# Substitutions in an antibody Fv modelled against a Halorubrum type IV pilin

Target, type IV pilin from Halorubrum sp. Atlit-26R: MDTLKSSASSSNLTRRLGLGDQLGDTAPQATFTIDDNSTDTINITKTGGQSIDGDDLALSVDGERVNESIGGGPWQTGERRQISSDSEFAGGEAVVRIIHDPSGNAIFERTWDFS

Starting Fv: VH: EVKLVESGGGLVKPGGSLKLSCAASGFTLSDYLMSWIRQTPEKRLEWVATITIGRGITYYPDSVKGRFTISKDNARNTLYLQMSSLRSGDTALYYCTRTNGDLGYVDVWGQGTTVTVSS VL: DVLMTQTPLSLPVSLGDQASISCRSSQSLVDKNGNNFLEWYLQKPGQSPKLLIYKASKRASGVPDRFSGSGSGTDFTLKISRVEAEDLGVYYCFQNLKRPGTFGSGTKLEIK

The predicted pose of the binder on its target:
Amino acid sequence: MDTLKSSASSSNLTRRLGLGDQLGDTAPQATFTIDDNSTDTINITKTGGQSIDGDDLALSVDGERVNESIGGGPWQTGERRQISSDSEFAGGEAVVRIIHDPSGNAIFERTWDFS
Amino acid sequence: EVKLVESGGGLVKPGGSLKLSCAASGFTLSDYLMSWIRQTPEKRLEWVATITIGRGITYYPDSVKGRFTISKDNARNTLYLQMSSLRSGDTALYYCTRTNGDLGYVDVWGQGTTVTVSS
Amino acid sequence: DVLMTQTPLSLPVSLGDQASISCRSSQSLVDKNGNNFLEWYLQKPGQSPKLLIYKASKRASGVPDRFSGSGSGTDFTLKISRVEAEDLGVYYCFQNLKRPGTFGSGTKLEIK
């Protein structure tokens, strides 16, 4: 069981930050883990929850969208996706989000230290 | 409840400097992407600065890059715009804004503070 | 930069009329999933701009249903089915899909 600061679930983060007025009513529920990154890619594994169409998802870093979509069609539990940014990641600790465009909600947020 | 209030505008000569402030209330400034948008006397709206959450990465259009600096003070919940080497083309009403940078729209605007650059 | 062209620049109307405002972008604002990243803002006299429409067609909270947005790609339209006095002001389209975000030149909706 993770503490609130060490690994926040999408539902906890949405509630704590006040994102989305629907609080997951129209957003799918899913869990993810960040595996590693390169200068302009990040690898993320979906670890649980509903299948989500990757074409409905976007990556956000430090509150700024960094791609048009994650892509790849339906994202199943256990699948790892390499997600590209339109620009290089700056080094250091950043806030990484997965945005579900149809609902307008962040469904995942985690601090990640880019190398 | 959510509110942005700009201050620090005024009359300044070309080549001069001015620092604008924006007090945020009803939300934590460090949780949001913040921007400055200006409205010229011709009523054109122009984006002039953005600062991200977390690392505080800053962005500027070429028209102000090197002359304007956006910054924030999280303890005071306040956003700033330091302007230098001001030109007559910088005359505008300057808005502090909160942007949903994930979806690309501006959801909160202040009332603005006027900067006039005139000899 | 993405150039946003609005027409007309001035739109005189009588109260109760239908109004139609056009916005054209120099680059496509649709992503590969069909989402159009185009907003409409209204600036009433003496006020700051406020969001009316996002994603080309979705009304922001509290916006009356007489406002509707349509279009895709590079051509977008805002329609007001029955103009009320509260609708007068300057309308701006805006894109922030391509950095930097850019506004249209504005359309002033005013009484004939």

The site centres on the target's largely acidic loop, which includes D62, E64, R65 and E68, together with nearby R97, I99 and G104. In the starting design, heavy-chain CDR-H2 sits over target D62, CDR-H3 reaches target R65 and R97, and light-chain CDR-L1 lies against target R65 and E68. Numbering is sequential along each chain and follows no antibody scheme. All structures and binding outcomes here are computed, not measured.

## Light-chain F37→M

Light-chain F37, in CDR-L1, rests against target R65. The prediction places the methionine mutant below the starting design, which remains the working design. The mutant cannot be positioned reliably on the target. A flexible thioether is plausibly a poor replacement for a flat ring beside arginine.

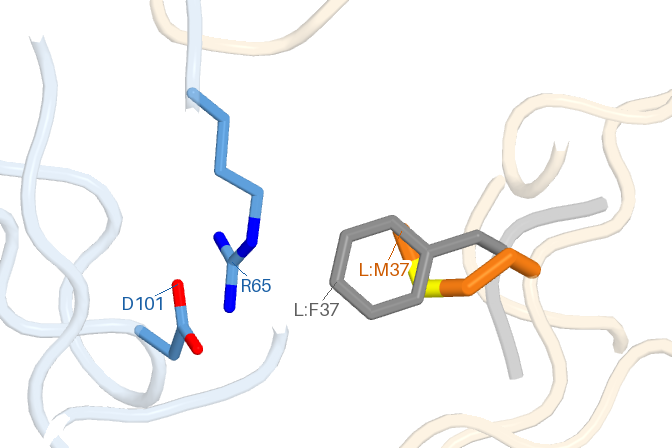
Light-chain F37→M, laid onto the earlier pose near target R65 and D101, with the old side chain gray, the new one orange and target residues blue. Each close-up shows one of several predicted models, with close polar atoms joined by dashes; the discussion ignores those that don't recur across predictions.

## Heavy-chain I53→A

Heavy-chain I53, in CDR-H2, shares a backbone hydrogen bond with target D62 and contacts target D62, G63 and V95. The alanine mutant is predicted to outperform the working design and takes its place.

Alanine keeps only the contacts with target D62, and the pose shifts. The heavy-chain R55 backbone gains a hydrogen bond to target D62, while heavy-chain Y105 and the L103 backbone gain bonds to target R65. Packing is lost between heavy-chain T52 and target D62, heavy-chain R55 and target A90, and light-chain D31 and target E68. The smaller side chain may let the loops settle where they hydrogen-bond better.

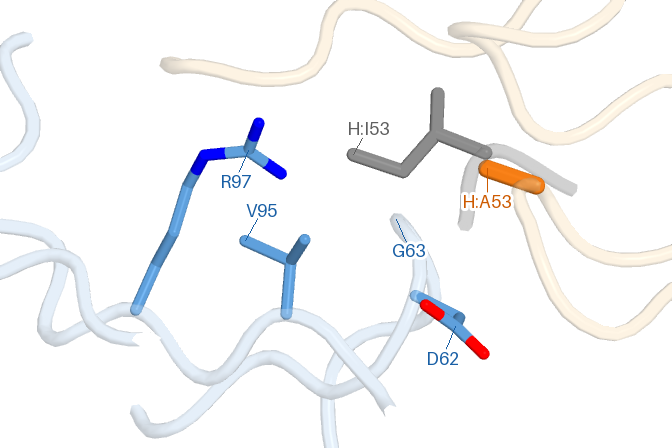
Heavy-chain I53→A with target D62, G63, V95 and R97.

## Heavy-chain G101→D

Heavy-chain G101, in CDR-H3, only grazes target R97 and I99. With aspartate introduced, the computed verdict is impaired binding. No dependable pose emerges, despite the nearby positive charge. The loop may need glycine's small size or backbone freedom.

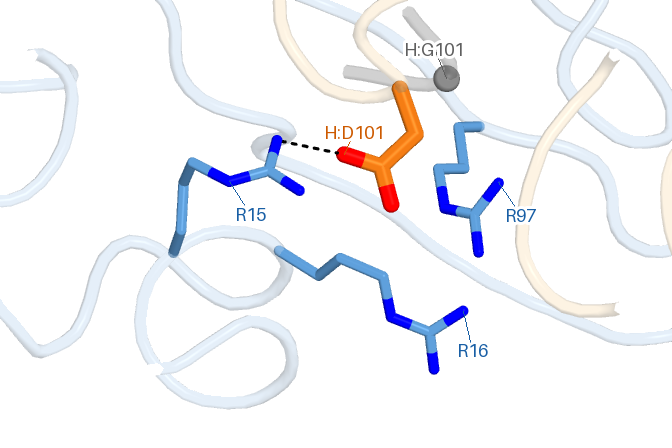
Heavy-chain G101→D with target R15, R16 and R97.

## Heavy-chain D102→F

Heavy-chain D102, in CDR-H3, makes faint contact with target I99, G104, N105 and A106. Were the binder to take on phenylalanine, the expected result would be weaker binding. The mutant's placement is uncertain, so its contacts cannot show whether added bulk or lost charge is responsible.

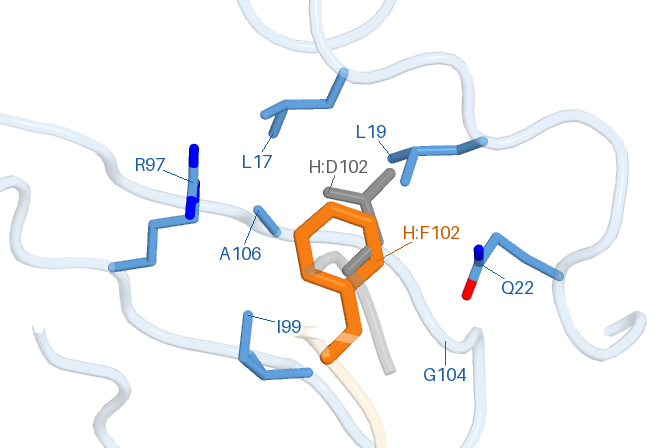
Heavy-chain D102→F with target residues including R97, I99, G104 and A106.

## Heavy-chain L103→I

Heavy-chain L103, in CDR-H3, lies against target G104 and hydrogen-bonds through its backbone to target R65. The model indicates that isoleucine strengthens the interface, and the substitution is carried forward. Both contacts persist, while heavy-chain Y105 loses its hydrogen bond to target R65. The contacts do not explain the gain, although a β-branched side chain might steady the loop.

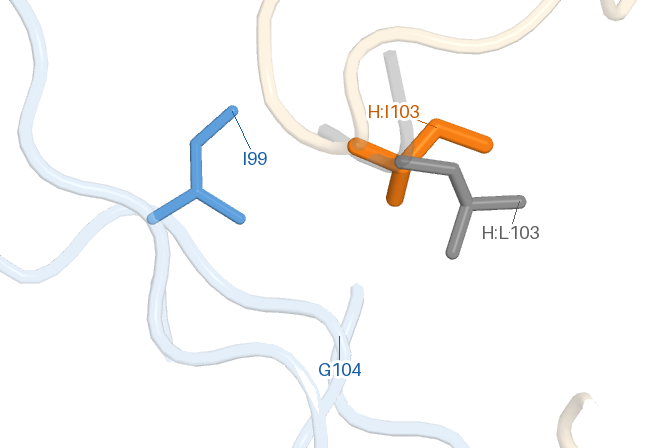
Heavy-chain L103→I with target I99 and G104.

## Heavy-chain D102→F on the I53→A + L103→I background

In this working design, heavy-chain D102 touches target L13 and sits near the like charge of target E109. The phenylalanine mutant is predicted to fall far below the working design, and it has no well-defined pose. Any relief of charge repulsion appears to be outweighed by the cost of exchanging a small acid for a large ring.

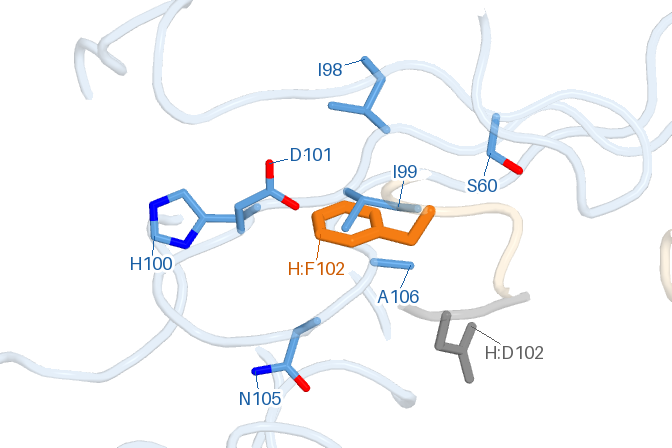
Heavy-chain D102→F, laid onto the earlier pose, with target residues including S60, I99, N105 and A106.

## Heavy-chain D31→S

Heavy-chain D31, in CDR-H1, has no persistent contact with the target. The binder bearing serine performs better in the prediction and becomes the working design.

Serine makes no lasting contact either, but CDR-H2 engages more fully. Heavy-chain T52 now packs against and hydrogen-bonds to target D62, and the heavy-chain G54 backbone bonds to the same residue. The effect seems indirect: removing a negative charge may ease the approach to an acidic surface or adjust the neighbouring loop.

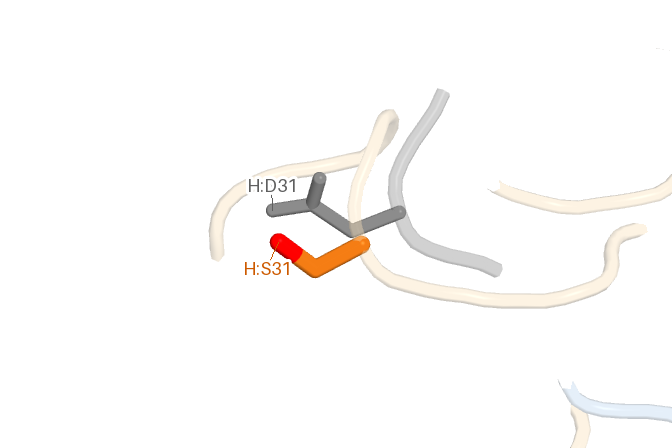
Heavy-chain D31→S, with no target residue close enough to draw.

## Heavy-chain D102→F on the D31→S + I53→A + L103→I background

Heavy-chain D102 now brushes target S9, R97, I99, G104, N105 and A106. When phenylalanine is introduced, predicted binding is greatly impaired. Again no reliable pose is found. A loss on three backgrounds suggests that the position itself is unsuited to the ring.

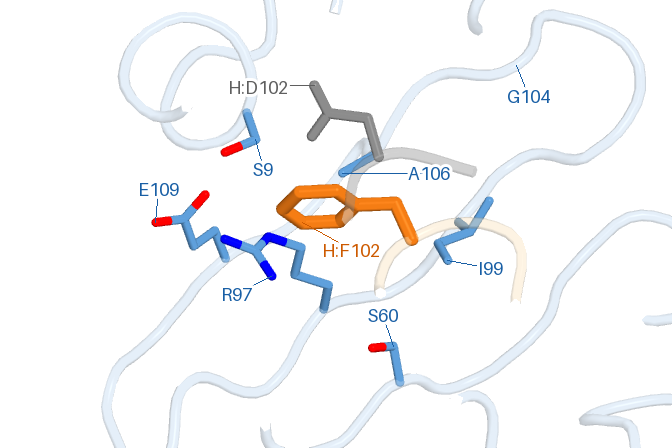
Heavy-chain D102→F, laid onto the earlier pose, with target residues including S9, R97, I99 and E109.

## Heavy-chain I57→K

Heavy-chain I57, in CDR-H2, is just within reach of target A90. A lysine here would be expected to cause a large loss of binding. It skims target S87, E88 and A90 without forming a salt bridge, and heavy-chain T52 and G54 lose their contacts with target D62. Isoleucine may therefore matter mainly by supporting the shape of CDR-H2.

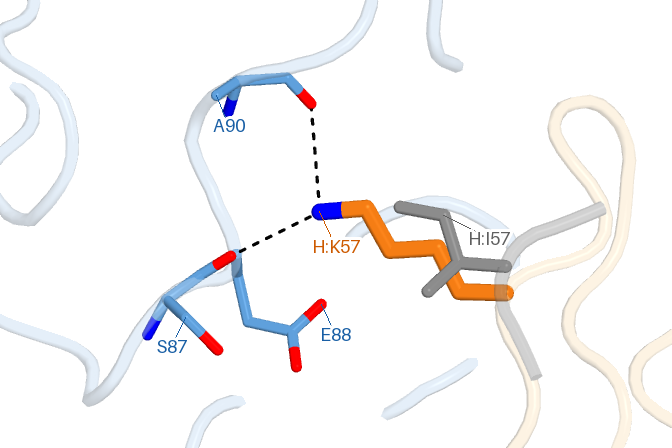
Heavy-chain I57→K with target S87, E88 and A90.

## Heavy-chain D102→N

Asparagine keeps the size of heavy-chain D102 but removes its charge, at a position lightly touching target S9, R97, I99 and G104 to A106. According to the model, this greatly weakens the interface.

The pose shifts and asparagine settles against target I99. Heavy-chain T52 loses its hydrogen bond to target D62, and heavy-chain I103 no longer packs against target G104. Bulk alone thus seems unlikely to explain this position's sensitivity, which points toward a role for the charge.

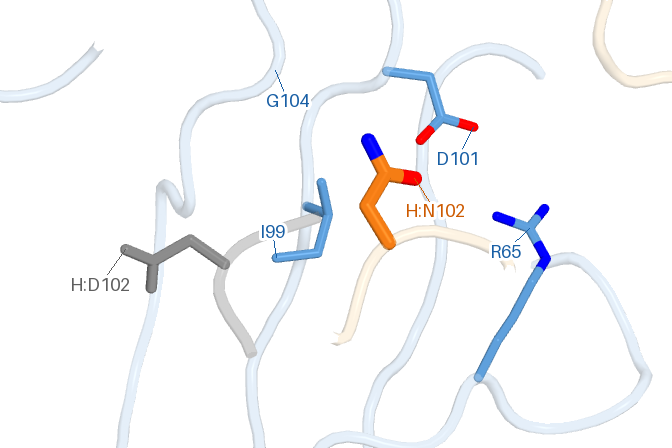
Heavy-chain D102→N, with the old binder laid onto the new pose, near target R65, I99, D101 and G104.

## Heavy-chain D102→Q

Glutamine puts a longer neutral amide in place of heavy-chain D102, beside the same loosely contacted patch. The calculation ranks this mutant far below the working design. Glutamine forms a backbone hydrogen bond with target A106 and another hydrogen bond to target E109, while light-chain L97 loses its packing against target N67.

All three replacements tried here remove a negative charge. Attraction to target R97, a salt-bridge partner in the starting design, may be what they lack. That bridge is absent from later working designs, however, so the inference is tentative.

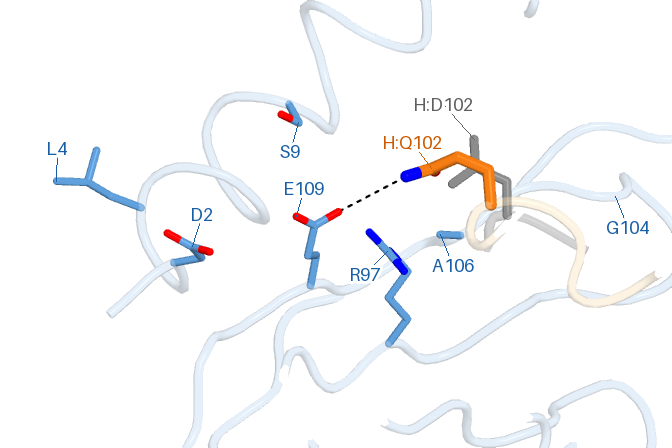
Heavy-chain D102→Q with target residues including R97, G104, A106 and E109.

## Light-chain K32→N

Light-chain K32, in CDR-L1, lies along target E68 and forms a salt bridge with it. The asparagine mutant is predicted to underperform the working design by a wide margin. Its pose is unresolved, but a short neutral amide cannot reproduce the ion pair, which probably accounts for the loss.

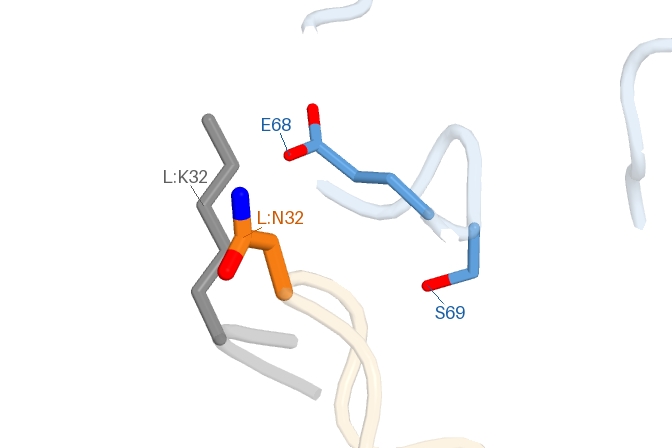
Light-chain K32→N, laid onto the earlier pose, with target E68 and S69.

## Light-chain F37→M on the heavy-chain D31→S + I53→A + L103→I background

Light-chain F37 now rests on target N67 and E68. With methionine in its place, the computed verdict is severe impairment, and the complex has no trustworthy arrangement. Methionine is disfavored on both backgrounds, suggesting that the rigid ring provides a useful shelf for the target loop.

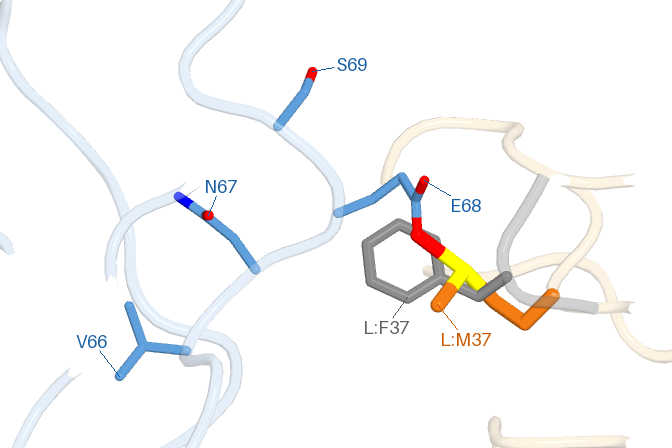
Light-chain F37→M with target V66, N67, E68 and S69.

## Heavy-chain N100→I

Heavy-chain N100, in CDR-H3, makes no consistent contact with the target. Were it to become isoleucine, the predicted result would be a large loss of binding. The mutant cannot be placed with confidence, and target contacts offer no explanation. The polar amide may help to organize CDR-H3 from within.

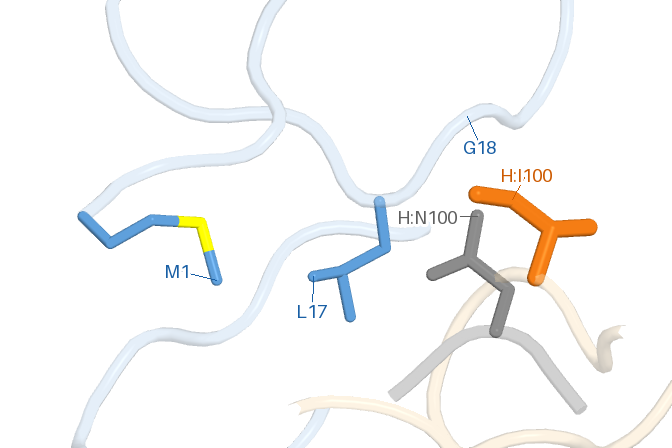
Heavy-chain N100→I with target M1, L17 and G18.

## Heavy-chain R55→Q

Heavy-chain R55, in CDR-H2, holds target D62 through a salt bridge, a backbone hydrogen bond and packing. It also lies across target G91 to A94 and hydrogen-bonds to the backbone of target E88 and A90. The model finds that glutamine greatly weakens the interface. No credible pose results, probably because glutamine lacks the charge and reach to tie these two parts of the target together.

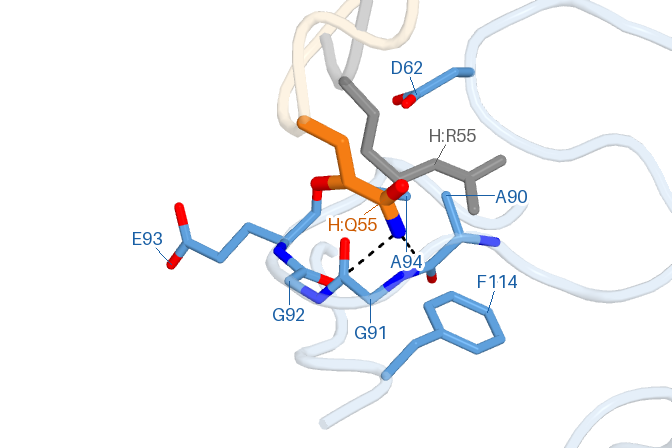
Heavy-chain R55→Q with target D62, A90 to A94 and F114.

## Heavy-chain D31→S + I53→A + L103→I

The best design carries these three substitutions and an unchanged light chain. It is predicted to bind far better than the starting design, and its interface is modelled with confidence.

Final Fv: VH: EVKLVESGGGLVKPGGSLKLSCAASGFTLSSYLMSWIRQTPEKRLEWVATITAGRGITYYPDSVKGRFTISKDNARNTLYLQMSSLRSGDTALYYCTRTNGDIGYVDVWGQGTTVTVSS VL: DVLMTQTPLSLPVSLGDQASISCRSSQSLVDKNGNNFLEWYLQKPGQSPKLLIYKASKRASGVPDRFSGSGSGTDFTLKISRVEAEDLGVYYCFQNLKRPGTFGSGTKLEIK

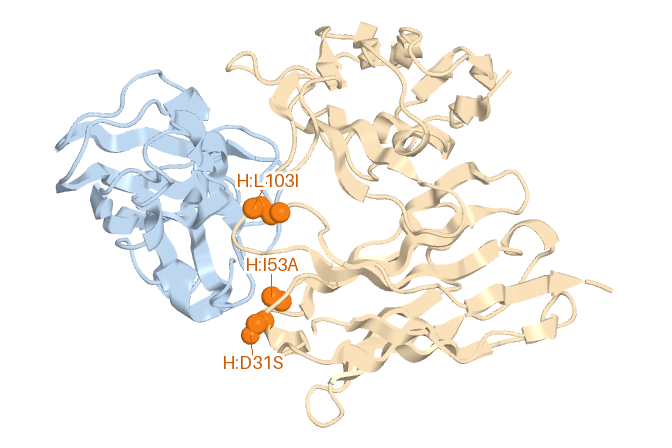
The final complex, with the target pale blue, the binder pale orange and side chains that differ from the start as orange spheres.

## What the predictions favor against this pilin

The predictions favor positive side chains placed to pair with the target's acidic loop: heavy-chain R55 with target D62, and light-chain K32 with target E68. They also favor a ring at light-chain F37 and a cluster of hydrogen bonds from heavy-chain residues 52 to 55 around target D62. Light-chain R99 pairs with target E64, light-chain K55 pairs with target D101, and light-chain D31, N33 and N35 hydrogen-bond to target S69, although no mutant tests these contacts.

In the heavy chain, the preferred residues are a small alanine at 53, a β-branched isoleucine at 103 and a neutral serine at 31. None adds a direct contact of its own, so their benefit probably lies in how the loops are presented.

The predictions argue against removing the charge of heavy-chain R55 or D102 or light-chain K32, and against methionine at light-chain 37. They also disfavor heavy-chain I57→K, N100→I and G101→D. Sparse contact does not make a position free to change, and an opposite charge nearby on the target is not enough to make a new charge useful.